The target is a DsbA family protein from Streptomyces indiaensis: MSDSSSDRSTAPAPAPALEVWCDLQCPDCRTALDDLRALRARYGERLEVRLRHFPLEKNKHAFAAAQAAEEAWEQGRGWPYVEALLGRVEELGRRGEPFLVELARELDLDAEEFDTALIDGRHILFVDADQAEGKAIGVTGTPTYVIGGERLDGGKSQEGLRERIEGIADRLLAGQQEH

The starting design is a 74-residue minibinder: MDERERWKEAYAAFNRELKRRVEELGIPLPKALGSYGKQKERFKAALEELLERLKARSDDEDLIARFEDYIAAF

Backbone model:
């Protein structure tokens, strides 16, 4: 009777993921963008970079901003929208939720669909589930990074943070090459 | 596509259908549904109010049952 053990050794493992837990009204998450760009450039498809929503209660417009980001993802422009929003985070604080729709218009997104999406609740459960998971794994501030099961606080110490993330990513990728 | 993406697609299609039917029936929306960024509990309560308005104007049992299922997810 033939042994099928060799079939298990040929399946590729999924790419490791770097999750960044962000509040989109938080200026510290703006700082994270440079590191995320550098990590995406270095690893390409070998490291999946995911935005995870963690709207903080103190940031009154953050839950709406997270929903707006999900609508931008639905329209295929998630990262451009998030980058533009975080680059103008003071305007969100000052102008409120109407700014989210105007930003979509400035980026040539479907602003009418954006306006509808912020009202009809289509993204509420996605954002709520992210927030609940963040709480369950111990996220208390933003940005917070998770990679390889390790949680790294970005708001307290950002010196050497990218190098630490790269070290973890490199170890995970090396482990995948062993099978 | 992960389960969260599939869930969003299914809910997007239902939301479009619901919006169309609410407009066809001339149902006024609860004021709470006209504001951005509602948290889950407030949104659920507003949907329950809309469901009661729909039931008052329609006997479409399939739509009502699907709307009840939609609300239950929140």
């Amino acid at each position: 009777m033939s042994d099928s053990s060799s079939d298990r050794s040929t399946a590729p493992a999924p790419a490791p993921a770097l999750e960044v837990w962000c509040d989109l009204q938080c200026p510290d998450c703006r700082t994270a963008l440079d590191d995320l760009r550098a990590l995406r450039a270095r690893y390409g498809e070998r490291l999946e970079v995911r935005l995870r929503h963690f709207p903080l209660e103190k940031n009154k417009h953050a839950f709406a901003a997270a929903q707006a980001a999900e609508e931008a993802w639905e329209q295929g422009r998630g990262w451009p929208y998030v980058e533009a929003l975080l680059g103008r985070v003071e305007e969100l604080g000052r102008r409120g939720e109407p700014f989210l729709v105007e930003l979509a218009r400035e980026l040539d997104l479907d602003a009418e669909e954006f306006d509808t999406a912020l009202i009809d609740g289509r993204h509420i459960l996605f954002v709520d589930a992210d927030q609940a998971e963040g709480k369950a794994i111990g996220v208390t501030g933003t940005p917070t990074y998770v990679i390889g099961g390790e949680r790294l606080d970005g708001g307290k110490s950002q010196e050497g943070l990218r190098e630490r993330i790269e070290g973890i990513a490199d170890r995970l990728l090396a482990g995948q090459q062993e099978h | 596509m992960d389960e969260r993406e599939r869930w969003k697609e299914a809910y997007a299609a239902f939301n479009r259908e619901l919006k169309r039917r609410v407009e066809e029936l001339g149902i006024p929306l609860p004021k709470a549904l006209g504001s951005y960024g509602k948290q889950k509990e407030r949104f659920k309560a507003a949907l329950e109010e809309l469901l009661e308005r729909l039931k008052a104007r329609s006997d479409d049992e399939d739509l009502i049952a699907r709307f009840e299922d939609y609300i239950a997810a929140f």

The site centers on a helical stretch of the target where hydrophobic Ile124, Leu125 and Phe126 lie among acidic Asp120, Asp128 and Asp130. The binder meets it with its first two helices, the loop between them and its last residue. All structures and binding effects here are computed, and none has been tested by experiment. Each design makes one replacement in the current lead, the best binder so far.

## Design 1: Tyr36Arg

Binder loop residue Tyr36 touches target Glu97, Pro98, Leu118 and Ile119 and hydrogen-bonds to Asp115. For Tyr36Arg, the prediction is that binding goes down. No reliable pose emerges; arginine may be a poor substitute for the phenol in this arrangement.

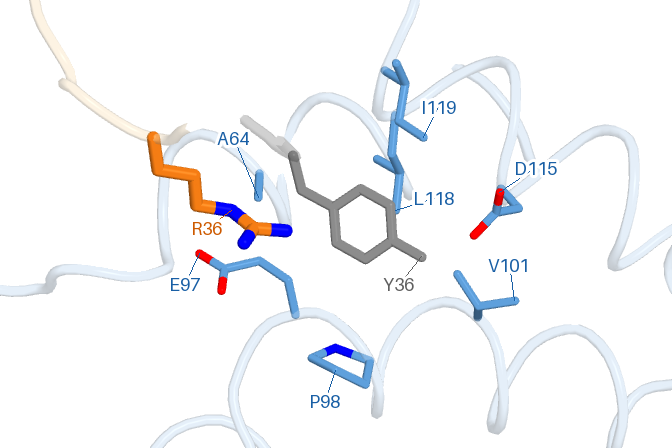
Tyr36Arg is overlaid on the earlier pose near target Asp115 and Leu118, with the old side chain gray, the new one orange and target residues blue. Throughout, dashed lines are the polar contacts of just the one model drawn; the description keeps to bonds found in a majority of the models.

## Design 2: Arg4Phe

Arg4, in the binder's first helix, rests on target Phe126 and forms a salt bridge with Asp130. Arg4Phe is predicted to reduce binding. The variant cannot be placed with confidence, perhaps because the starting interface depends on that charge pair.

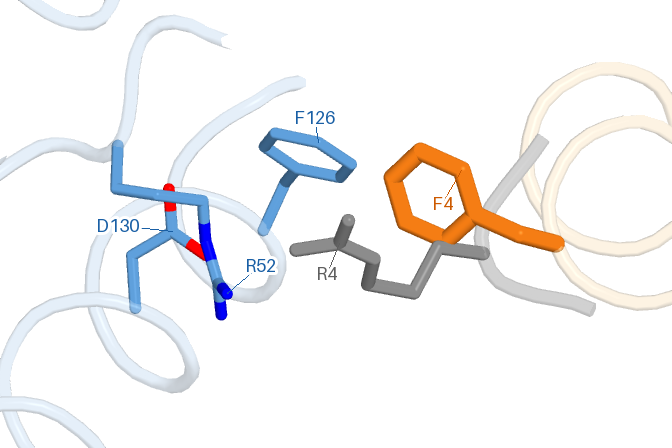
Arg4Phe is overlaid on the earlier pose near target Arg52, Phe126 and Asp130.

## Design 3: Tyr36Phe

Tyr36Phe keeps the binder's ring but removes the hydroxyl available to target Asp115. The modeled interaction loses strength against the current lead. Its pose is uncertain, but the result suggests that the hydroxyl matters in the starting arrangement.

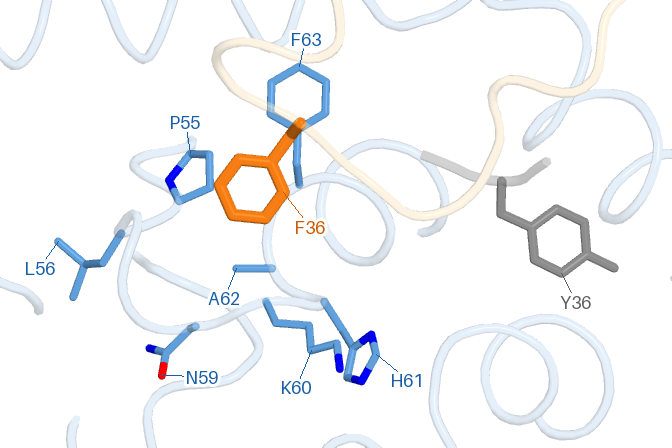
Tyr36Phe is overlaid on the earlier pose, with target Pro55, Leu56 and Phe63.

## Design 4: Lys40Ala

Lys40, in the binder's second helix, forms a salt bridge with target Asp128. With Lys40Ala, predicted binding suffers. No clear pose is found, and losing the charge pair is a plausible cause.

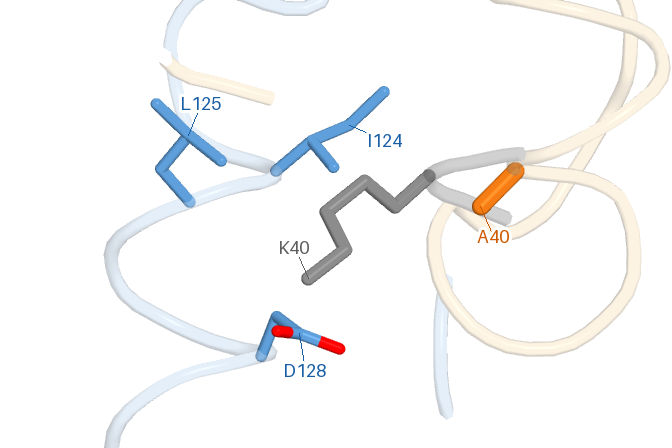
Lys40Ala is overlaid on the earlier pose near target Ile124 and Asp128.

## Design 5: Leu29Phe

Binder loop residue Leu29 has no consistent contact with the target. According to the model, Leu29Phe greatly increases binding, and this design becomes the current lead.

Phe29 lies against target Asp120, and the pose shifts. Binder Asn15 now hydrogen-bonds to the backbone of target Asp120 and touches Arg122, while binder Arg16 pairs with target Glu74. Binder Tyr36 leaves target Glu97, Pro98 and Asp115. The larger side chain may steady a placement that lets the first helix make these polar contacts.

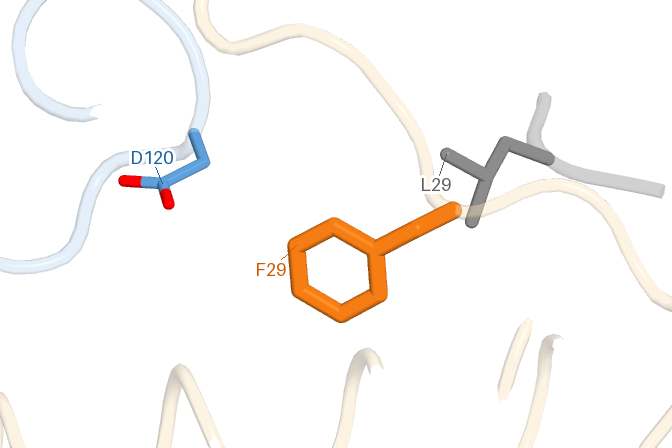
Leu29Phe is shown beside target Asp120, with the old binder laid onto the new pose.

## Design 6: Tyr36Arg

Binder Tyr36 now touches target Pro55, Glu57 and Phe63 and hydrogen-bonds to Gln131. Per the model, Tyr36Arg probably does little to affinity. Arginine keeps the contact with target Phe63 and the bond to Gln131, though it approaches positive Lys135. Compared with Design 1, the shifted pose seems to ask less of this position.

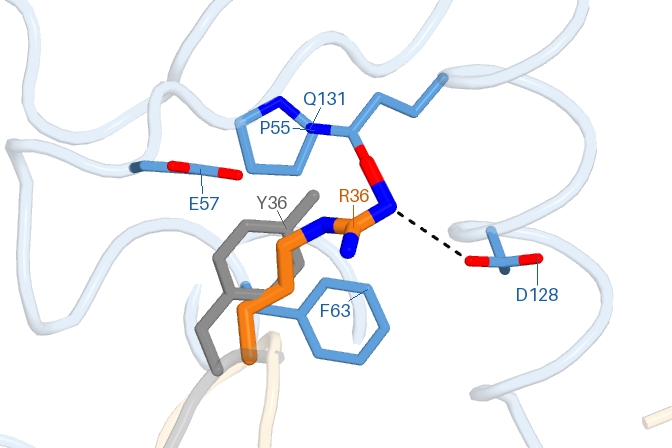
Tyr36Arg is shown with target Phe63 and Gln131.

## Design 7: Ala73Ser

Ala73, in the binder's third helix, sits against target Leu125. For Ala73Ser, predicted binding is flat. Serine only grazes the leucine, suggesting that this small contact contributes little.

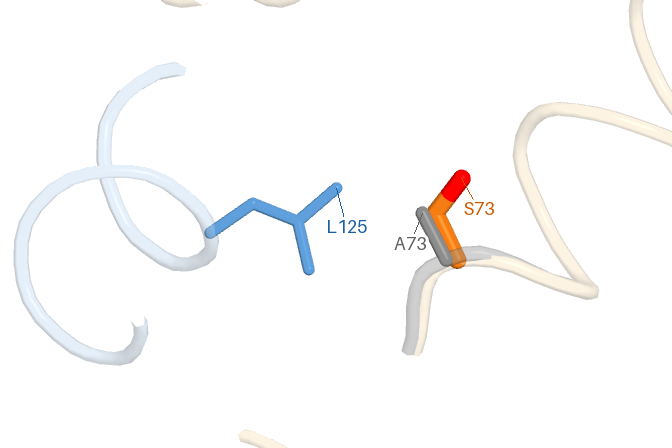
Ala73Ser is shown beside target Leu125.

## Design 8: Ala32Glu

Binder loop residue Ala32 shares a backbone hydrogen bond with target Ile119. Ala32Glu is predicted to do little to binding. Contacts elsewhere rearrange, but the bond persists, presumably because it involves neither side chain.

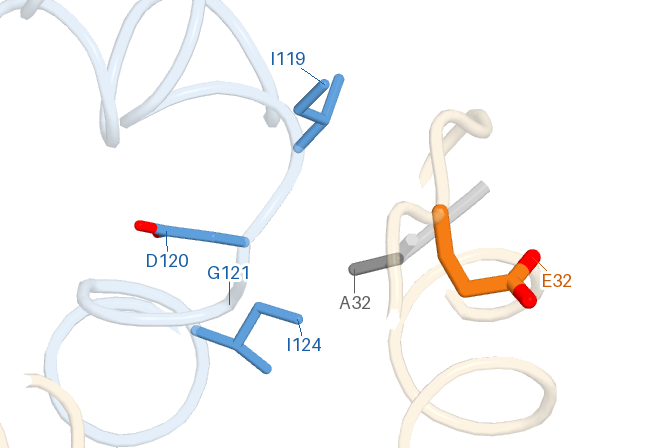
Ala32Glu is shown with target Ile119 and Asp120.

## Design 9: Tyr11Glu

Tyr11, in the binder's first helix, leans on target Leu125. With Tyr11Glu, the modeled interaction keeps roughly the strength of the current lead. Glutamate still touches the leucine, so its methylene groups may offer enough surface.

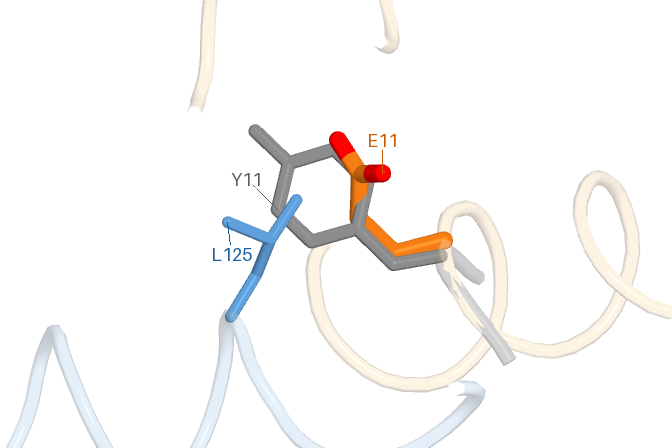
Tyr11Glu is shown beside target Leu125.

## Design 10: Pro30Ile

Binder loop residue Pro30 lightly brushes target Ile119. With Pro30Ile, predicted binding suffers severely, and no dependable pose emerges. So slight a contact cannot explain the loss. Proline restricts backbone rotation and may hold the loop in shape beside binder Phe29.

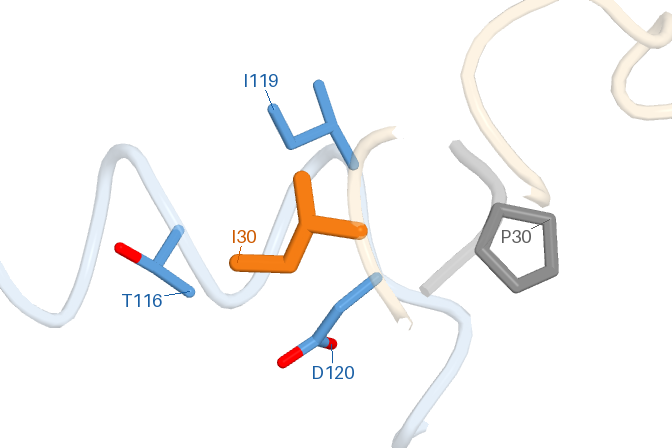
Pro30Ile is overlaid on the earlier pose near target Thr116, Ile119 and Asp120.

## Design 11: Trp7Lys

Trp7, in the binder's first helix, rests on target Phe126. According to the model, Trp7Lys increases binding, and it joins Leu29Phe in the current lead.

Lys7 makes no persistent target contact, although binder Tyr36 now reaches target Leu56. The contacts do not readily explain the gain. Lysine may suit the nearby acidic target residues Glu70 and Glu74, or removing the bulky indole may let the helix settle.

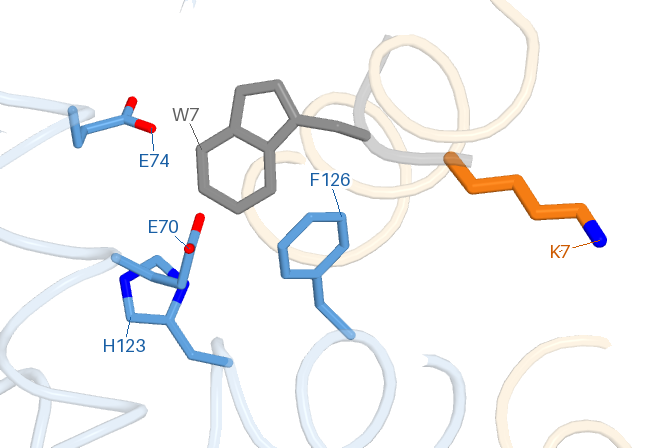
Trp7Lys is shown with target Glu70, Glu74 and Phe126.

## Design 12: Glu5Thr

Glu5, in the binder's first helix, forms a salt bridge with target Arg8. Per the model, Glu5Thr probably leaves affinity about the same. Threonine has no regular partner, so the bridge to this target loop appears dispensable.

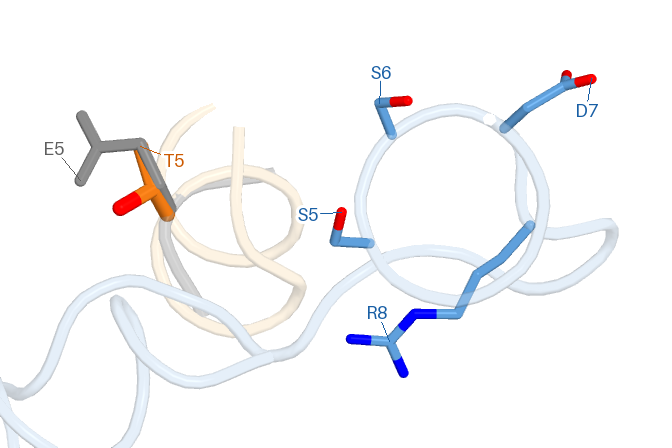
Glu5Thr is shown with target Ser5 through Arg8.

## Design 13: Tyr36Phe

Binder Tyr36 hydrogen-bonds to target Gln131 and the backbone of Pro55. For Tyr36Phe, predicted binding is level. Those bonds disappear, but the ring still meets target Pro55, Leu56, Glu57 and Phe63. Packing apparently suffices here, unlike in the starting pose.

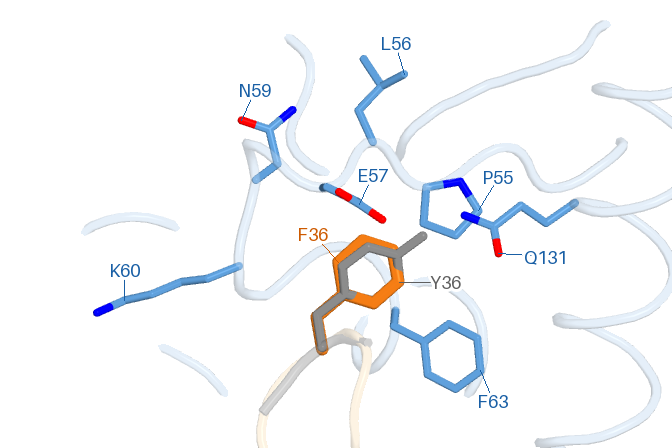
Tyr36Phe is shown with target Pro55, Phe63 and Gln131.

## Design 14: Lys8Met

Lys8, in the binder's first helix, pairs with target Glu70 and touches Phe126. Lys8Met is predicted to make little difference to binding. Methionine lies against target Leu125, Phe126 and Ala129, so hydrophobic contact may offset the lost salt bridge.

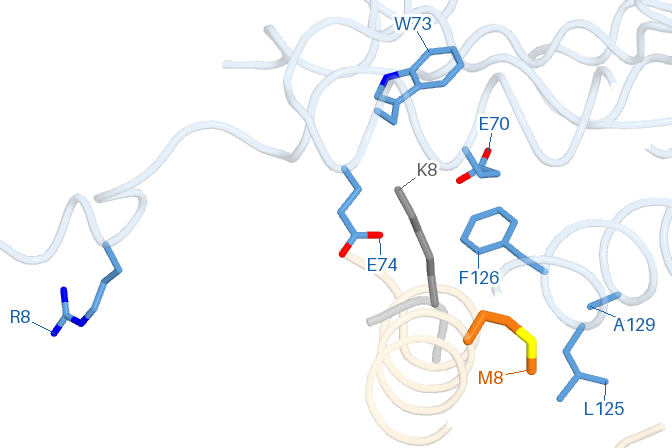
Lys8Met is shown with target Glu70, Leu125, Phe126 and Ala129.

## Design 15: Tyr70Met

Tyr70, in the binder's third helix, contacts target Leu125. With Tyr70Met, the modeled interaction loses a great deal of strength against the current lead. Methionine fails to hold the contact, and binder Ala73 also loses the leucine. The rigid ring may brace this helix against the target in a way that a flexible chain cannot.

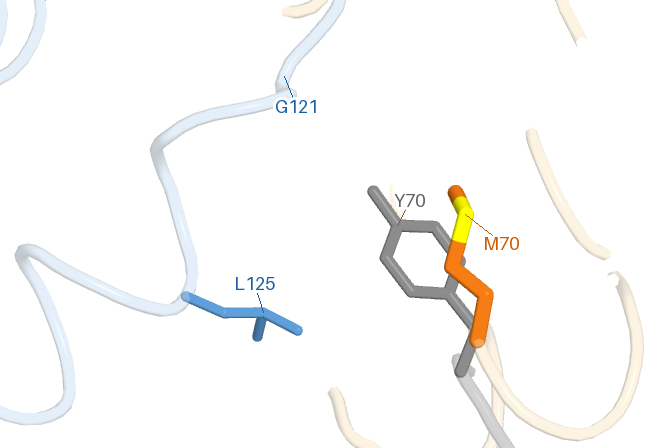
Tyr70Met is shown with target Gly121 and Leu125.

## Design 16: Arg4Ile

Binder Arg4 pairs with target Asp130, hydrogen-bonds to the Leu51 backbone and touches Arg52 and Phe126. With Arg4Ile, predicted binding is essentially unaffected. Isoleucine makes no lasting contact, but binder Lys8 switches from target Glu70 to Asp130. This compensation may explain the contrast with Design 2, though both the replacement and the lead differ.

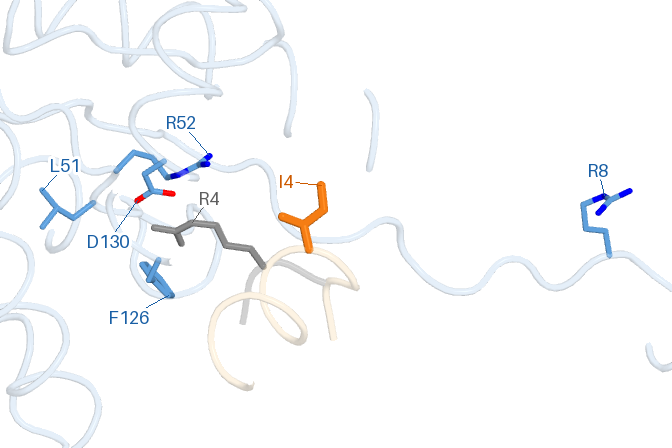
Arg4Ile is shown with target Arg52, Phe126 and Asp130.

## Design 17: Gln39Met

Gln39, in the binder's second helix, touches target Phe63 and Ile124 and hydrogen-bonds to Gln67. According to the model, Gln39Met leaves binding largely unchanged. Methionine retains the hydrophobic contacts, which may matter more than the hydrogen bond.

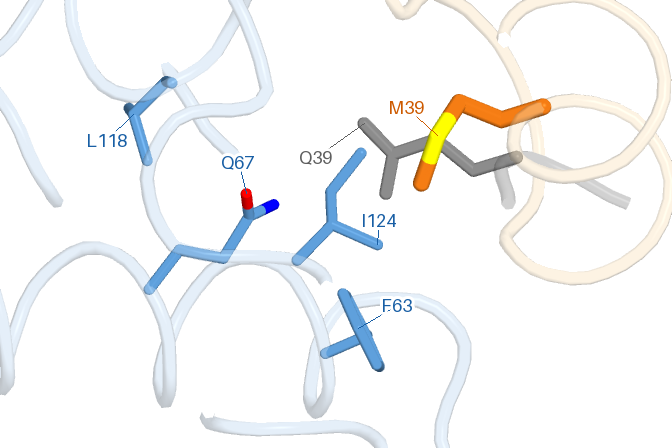
Gln39Met is shown with target Phe63, Gln67 and Ile124.

## Design 18: Phe43Leu

Phe43, in the binder's second helix, lies over target Gly121 and Ile124. Per the model, Phe43Leu probably lowers affinity. Leucine only skims these residues and target Ile119 and Asp120. Glycine leaves the backbone exposed, and a broad ring likely covers that surface better.

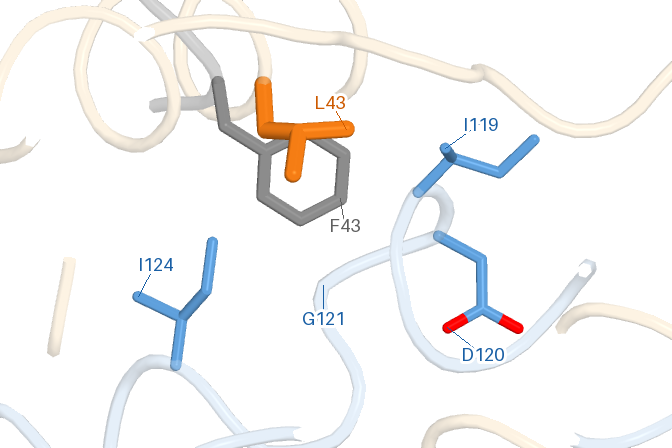
Phe43Leu is shown with target Gly121 and Ile124.

The best design overall carries Trp7Lys + Leu29Phe and is predicted to bind far better than the start: MDERERKKEAYAAFNRELKRRVEELGIPFPKALGSYGKQKERFKAALEELLERLKARSDDEDLIARFEDYIAAF

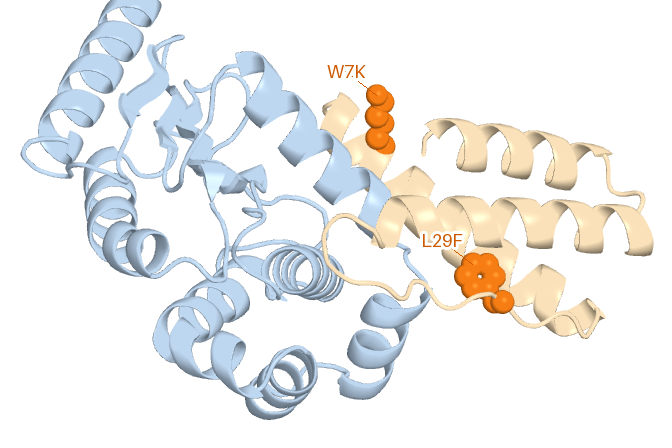
The whole complex shows the target in pale blue and the binder in pale orange, with the Trp7Lys + Leu29Phe side chains as orange spheres.

For this target, the predictions favor aromatic binder side chains along the stretch from target Asp120 to Leu125: Phe29 on target Asp120, Phe43 over target Gly121 and Ile124, and Tyr70 against target Leu125. They also favor proline at binder position 30, lysine over tryptophan at 7 and, judging from the starting pose, Lys40 opposite target Asp128.

With Phe29 present, binder positions 4, 5, 8, 11, 32, 36, 39 and 73 each tolerate the replacements tried, without predicted gain. The changes to avoid are exchanging the rings at binder positions 43 and 70 for aliphatic chains, replacing the loop proline and trimming Lys40 to alanine.